The starting design is a 113-residue nanobody that sits against a largely helical patch of methylmalonyl-CoA mutase from a Chloroflexota bacterium, using all three CDR loops and part of its framework. Every structure here is computed, and every statement about binding is a prediction drawn from the modeled interface, not a measurement.

Target sequence: MEDKKVRIILAKLGLDDHSRPLYVLSKAFRDAGMEVINLGPFQTPELVVKAAVDEDADAIGLSFHTVSYIGWIGRVMKVLKMKKREDILLFIGGAIPEEDEEAIEDAGVKGVFRPGTSLEEITDSIISTVKRERWRVVEAKP

Starting nanobody: DVQLQASGGGSVQAGGSLRLSCVASQNIEDLIAMGWYRQVPGSQRERVALIRIIGNDSAGSVEGRFTISRDNAKNSIYLQMNNLKPEDSAVYYCRAIDDGEYWGQGTQVTVSS

Computed backbone of the complex, before any changes:
Amino acid sequence: MEDKKVRIILAKLGLDDHSRPLYVLSKAFRDAGMEVINLGPFQTPELVVKAAVDEDADAIGLSFHTVSYIGWIGRVMKVLKMKKREDILLFIGGAIPEEDEEAIEDAGVKGVFRPGTSLEEITDSIISTVKRERWRVVEAKP
Amino acid sequence: DVQLQASGGGSVQAGGSLRLSCVASQNIEDLIAMGWYRQVPGSQRERVALIRIIGNDSAGSVEGRFTISRDNAKNSIYLQMNNLKPEDSAVYYCRAIDDGEYWGQGTQVTVSS
Repeated sequence: MEDKKVRIILAKLGLDDHSRPLYVLSKAFRDAGMEVINLGPFQTPELVVKAAVDEDADAIGLSFHTVSYIGWIGRVMKVLKMKKREDILLFIGGAIPEEDEEAIEDAGVKGVFRPGTSLEEITDSIISTVKRERWRVVEAKP
Repeated sequence: DVQLQASGGGSVQAGGSLRLSCVASQNIEDLIAMGWYRQVPGSQRERVALIRIIGNDSAGSVEGRFTISRDNAKNSIYLQMNNLKPEDSAVYYCRAIDDGEYWGQGTQVTVSS
């Protein structure tokens, strides 16, 4: 019996053309049994959310190499609200200053992954969060 | 741009209460989140309460003594601070998240023993 697979949209917003991290993440996530739609770079909040809604994704993963991520996150969140899909979980990765993590989490982001976090840690965190928060899986107590 | 004006600070005896207010320049229903932070000189700013406009949830903190609320008609959020202790003395800041992070001017809270 196949297990339900976490489905995630991966993208970079704006003019950032560093797509190698998305390729690496896509492979790791697929190897871990996730379904991945890698939109690549040059995406807009509207296009990313449309893809997530159209694909019935559990999550959106955004990779950042440059600044201005608070504004981009805010726009993604507003588009999710307009489409009544706040249930789709948002994860952020990349060169995020530690002092900005609290504001990003306050905006409703479910995970922030800094450089040096292993692919296994990233994968496990996303899968467990989706199971807990979207799928409402309750583990039996030991 | 979101402009924020915080008020309601002052001096109070330990065990007392204060209610802080923060008025936003725009409809707060259009924001992502708002919250209260405090800072004692020489320390990092710390979050004491959060309200997410998107998702419509909230969290207060500080041993259950502080509660955040909002009034959409007045474009305001509030921080109800009960059973105040001298260690609660700090400058309290209102913050909003929208297309960026916006901070109000601080309001001083001083709790004397």

Residues are numbered sequentially along each chain, not by an antibody scheme. The target's Asp106 is ringed by binder side chains: Arg47 and Arg95 form salt bridges with it, Tyr37 hydrogen-bonds to it, and Leu50 and Ile97 rest against it. The binder's Arg52 hydrogen-bonds to the target backbone at Glu105 and Asp106. Nearby, the binder's Ile32 lies on the target's Gly74, Lys78 and Ala107, its Ile54 lies on Lys81, and its Asp98 pairs with Lys78. Each trial makes replacements in the parent sequence, the best nanobody so far.

It would seem that the first trial, Leu50Phe + Arg52Val + Glu101Asp, leaves predicted affinity lower. The variant has no reliable pose, so its contacts are unknown. In CDR2, valine cannot reproduce arginine's hydrogen bonds, and phenylalanine may crowd the target's Asp106. Position 101 in CDR3 had only marginal contact, but no replacement can be singled out.

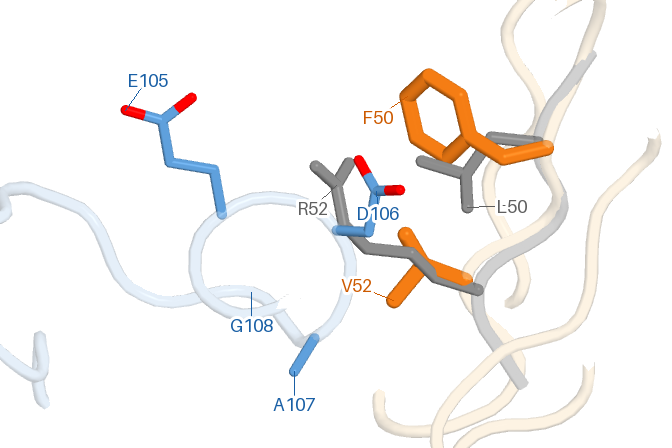
Arg52Val and Leu50Phe overlaid on the parent's pose near target Glu105 to Gly108, with old side chains gray, new ones orange and target residues blue. These views use one predicted model apiece and draw its polar contacts as dashes; the text goes by what most predictions agree on, which may be fewer bonds.

For Ile32Phe + Ile54Ser + Gly100Ser, predicted affinity is severely compromised, and no dependable pose emerges. An aromatic ring at CDR1 position 32 may not fit against the target's Gly74 and Ala107, while serine offers less surface to its Lys81. The binder's Gly100 only grazed the target's Ile70.

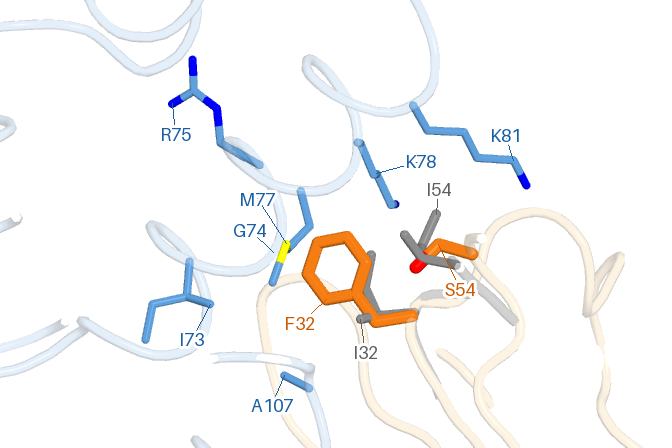
Ile32Phe and Ile54Ser overlaid on the parent's pose, with target Gly74, Lys78, Lys81 and Ala107.

Given Asp30Arg + Arg52Leu + Asp98Ser, the variant is expected to fall far short of the parent sequence in binding. Its placement is uncertain. It gives up the side chains that hydrogen-bonded to the target backbone and paired with the target's Lys78, and it adds a positive charge near that lysine. Any of these could contribute.

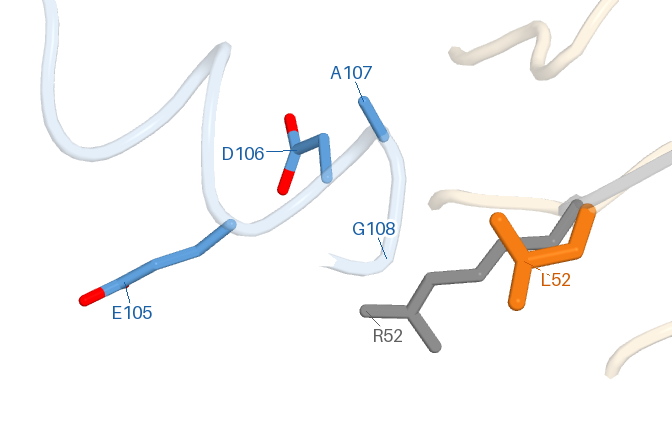
Arg52Leu overlaid on the parent's pose, beside target Glu105 to Gly108.

The nanobody with Ile97Leu is a stronger predicted binder and becomes the parent sequence. Both CDR3 side chains lie against the target's Ala103, Asp106 and Ala107, so the contacts alone do not explain the gain. Leucine branches farther from the backbone and may fit this alanine-lined surface more comfortably.

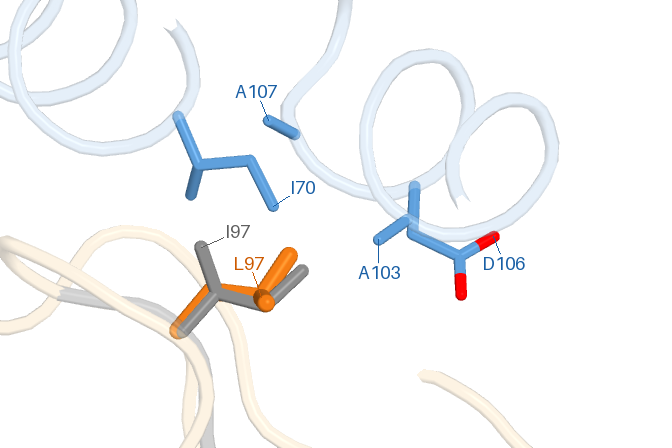
Ile97Leu with target Ile70, Ala103, Asp106 and Ala107.

Consider Ile32Val + Ile54Val + Glu101Gln, which is predicted to improve binding and is carried forward. Val32 keeps isoleucine's partners and adds the target's Met77, while Val54 stays on Met77 and Lys81. Gln101 settles against the target's Ala103, which glutamate only brushed, and the binder's Glu29 gains a salt bridge to the target's Lys81. Smaller side chains may allow a closer approach, and a neutral amide may suit the acidic surroundings, but the credit is shared.

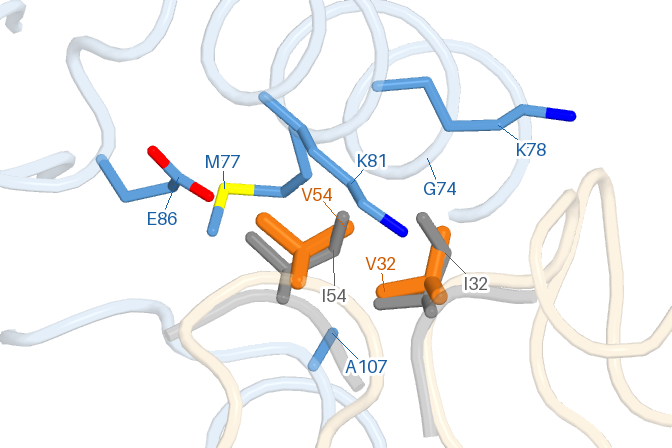
Ile32Val and Ile54Val with target Gly74, Met77, Lys78, Lys81 and Ala107.

Due to Asp30His, the modeled interaction is undermined. This CDR1 position goes from slight contact with the target's Lys78 to a backbone hydrogen bond with it, and the binder's Ile53 gains one with Lys81. However, Glu29 loses its salt bridge to Lys81 and Val32 leaves Met77. The trade appears unfavorable, and aspartate's charge may better suit these target lysines.

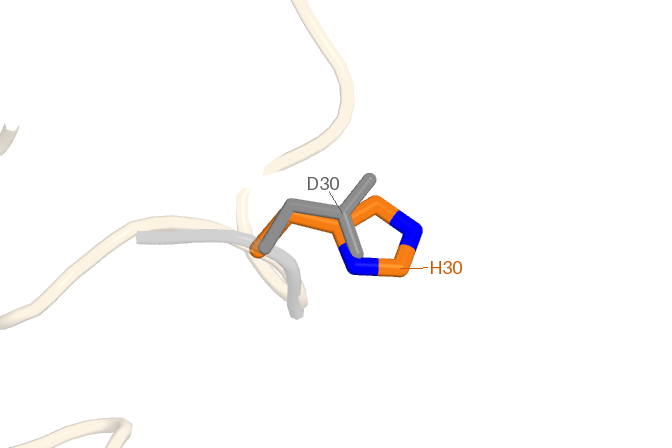
Asp30His, with no target residue close enough to be drawn.

It would seem that Val32Phe + Asp98Ser + Gly100Thr leaves predicted affinity much lower. No trustworthy pose is found. Phenylalanine at 32 and serine at 98 have each appeared in an earlier losing combination, consistent with crowding and a lost salt bridge, though neither is tested alone. Threonine also removes glycine's flexibility from CDR3.

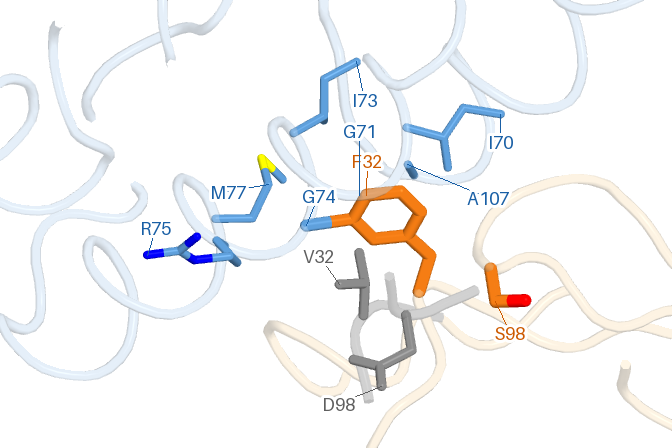
Val32Phe and Asp98Ser with target residues including Ile70, Gly74, Met77 and Ala107.

For Met34Ile + Val54Thr + Gly55Ser, predicted affinity is improved, giving a new parent sequence. Thr54 retains the target's Met77 and Lys81 and also meets Lys78. Position 34 makes no steady contact before or after, and position 55 loses a faint one with the target's Glu86. The binder's Arg52 now lies against Asp106, while Arg95 no longer does and Val32 leaves Met77. Threonine, valine-shaped but more polar, may suit the lysines, although indirect effects of the other replacements could matter as much.

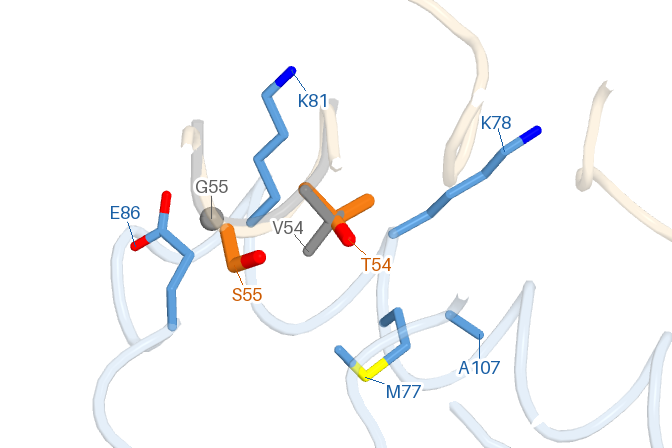
Val54Thr and Gly55Ser with target Met77, Lys78, Lys81 and Glu86.

Given Arg52Tyr, the variant is expected to bind far less well than the parent sequence. This replacement alone leaves the nanobody without a convincing pose. Arginine lay against the target's Asp106 and hydrogen-bonded to the backbone there and at Glu105. Its long, positive side chain probably suits the exposed carbonyls at this helix end in a way a neutral ring cannot.

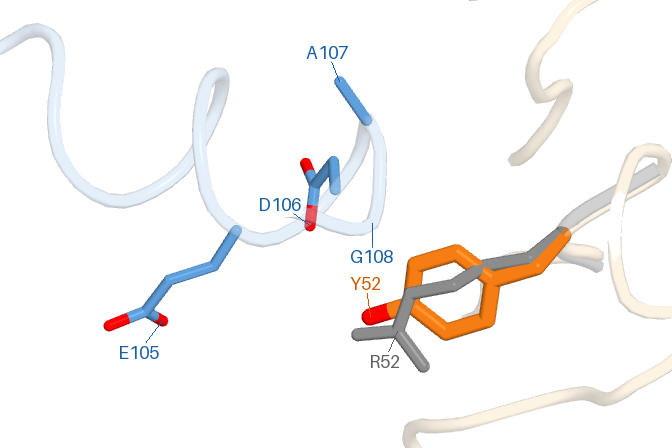
Arg52Tyr with target Glu105, Asp106, Ala107 and Gly108.

The nanobody with Leu50Lys is a much weaker predicted binder. Yet lysine keeps leucine's contact with the target's Asp106 and adds a salt bridge to it, while the binder's Arg47 gains one with Glu105. These contacts do not explain the loss. Possibly, burying another positive charge among the binder's arginines costs more than the pairing returns.

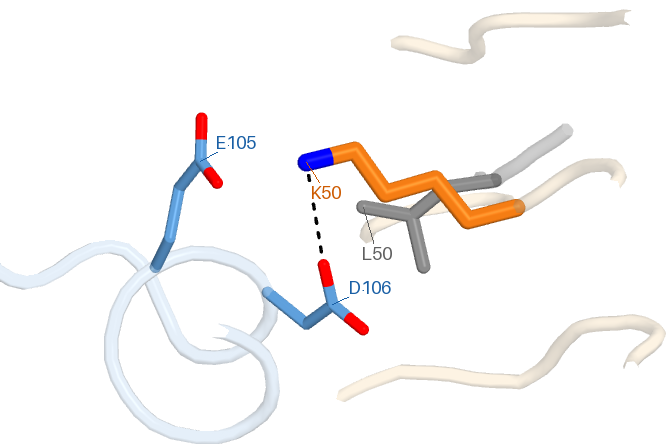
Leu50Lys with target Glu105 and Asp106.

Consider Thr54Val + Asp98Tyr + Gln101Glu, which is predicted to worsen binding greatly. Val54 keeps threonine's partners and adds a backbone hydrogen bond to the target's Lys81. Tyr98 forfeits the salt bridge to Lys78 and only skims the surface. Glu101 exchanges contact with the target's Ile70 and Ala103 for a position near the like-charged Asp100. The binder's Val32 also leaves Lys78, and its Arg95 leaves Ala103. Because Val54 served in an earlier parent, the charge changes are the likelier causes.

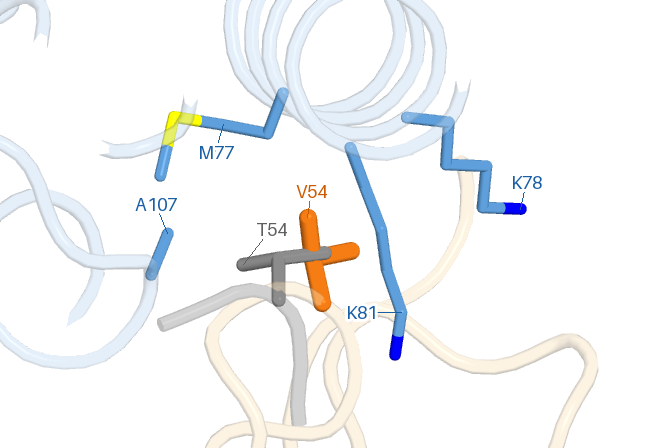
Thr54Val with target Met77, Lys78, Lys81 and Ala107.

Due to Leu97Ser + Asp99Asn + Gly100Arg, the modeled interaction is badly undermined, and the pose is unresolved. Serine is probably too small and polar to cover the target's Ala103 and Ala107 as leucine did. Binder positions 99 and 100 only skirted the target around Gly71, but changing them could reshape CDR3.

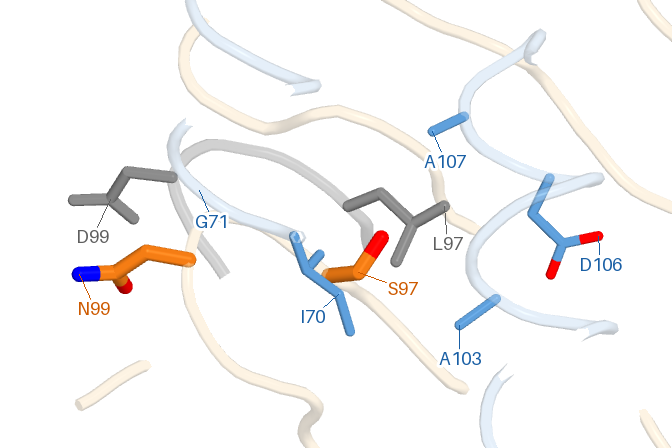
Leu97Ser and Asp99Asn with target Ile70, Gly71, Ala103, Asp106 and Ala107.

It would seem that Arg52Trp + Thr54Ser + Asp99Glu leaves predicted affinity far lower. Again no reliable pose results. Losing arginine's hydrogen bonds is a plausible cause, as with tyrosine, but serine also lacks the methyl group that threonine offered the target's Met77 region. Position 99 was peripheral.

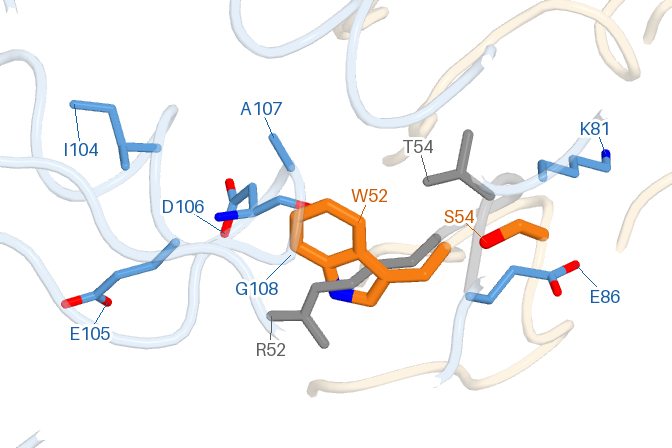
Arg52Trp and Thr54Ser overlaid on the parent's pose, with target Lys81 and Glu105 to Gly108.

For Arg52Asn + Ile53Asp + Thr54Ala, predicted affinity is severely compromised. Asn52 still hydrogen-bonds to the target backbone at Asp106 but no longer reaches Glu105. Asp53 loses a slight contact with the target's Lys81, and Ala54 has no steady hold on Met77, Lys78 or Lys81. The binder's Arg47 gains contact with Asp106, apparently too little to offset the shortened CDR2 side chains.

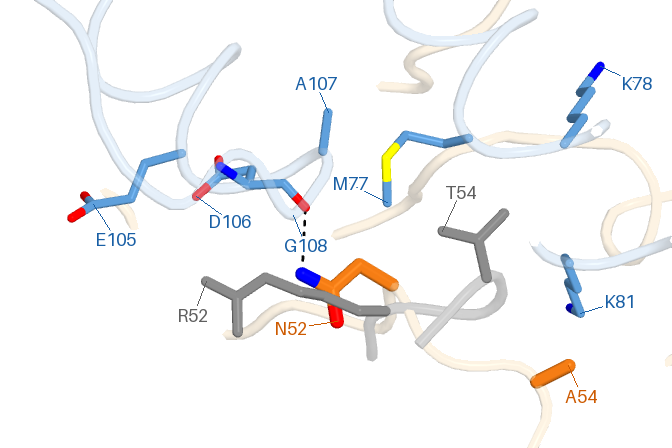
Arg52Asn and Thr54Ala with target Met77, Lys78, Lys81, Glu105 and Asp106.

Given Ala33Arg + Arg52Asn + Thr54Asp, the variant is expected to fall well short of the parent sequence, by a wide margin. Its pose is uncertain. Arginine may be too bulky where alanine just reached the target's Asp106, asparagine again shortens position 52, and aspartate may sit poorly against the target's Met77 despite the neighboring lysines.

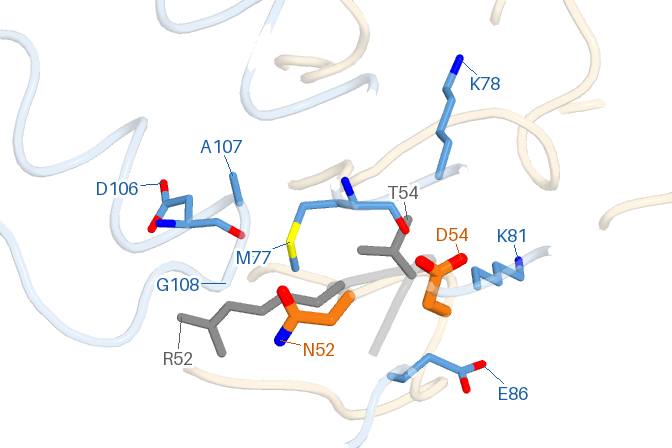
Thr54Asp and Arg52Asn overlaid on the parent's pose, with target Met77, Lys78, Lys81 and Asp106.

The best design overall carries Ile32Val + Met34Ile + Ile54Thr + Gly55Ser + Ile97Leu + Glu101Gln. It is predicted to bind far better than the starting nanobody, with moderate confidence in its modeled interface.

Final nanobody: DVQLQASGGGSVQAGGSLRLSCVASQNIEDLVAIGWYRQVPGSQRERVALIRITSNDSAGSVEGRFTISRDNAKNSIYLQMNNLKPEDSAVYYCRALDDGQYWGQGTQVTVSS

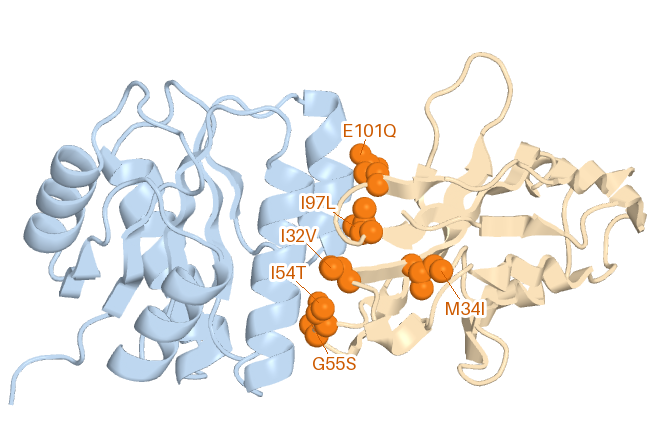
The final complex, with the target pale blue, the binder pale orange and side chains that differ from the start as orange spheres.

Against this target, the predictions favor surrounding Asp106 with the binder's Tyr37, Arg47 and Arg95, keeping leucine at 50, and retaining Arg52 to hydrogen-bond to the target backbone. They favor modest side chains on the helical surface: leucine at 97 over the target's Ala103 and Ala107, valine at 32 over Gly74, and threonine or valine at 54 against Met77. The target's Lys78 and Lys81 are best met by the binder's acidic Glu29, Asp30 and Asp98, while neutral glutamine at 101 appears to suit the area near the target's Asp100.

The clearest changes to avoid, each tested alone, are tyrosine at 52, lysine at 50 and, less severely, histidine at 30. Evidence from combinations also weighs against other replacements of Arg52, phenylalanine at 32, serine at 97, loss of Asp98, and serine, alanine or aspartate at 54. An added salt bridge or hydrogen bond does not by itself ensure better predicted binding.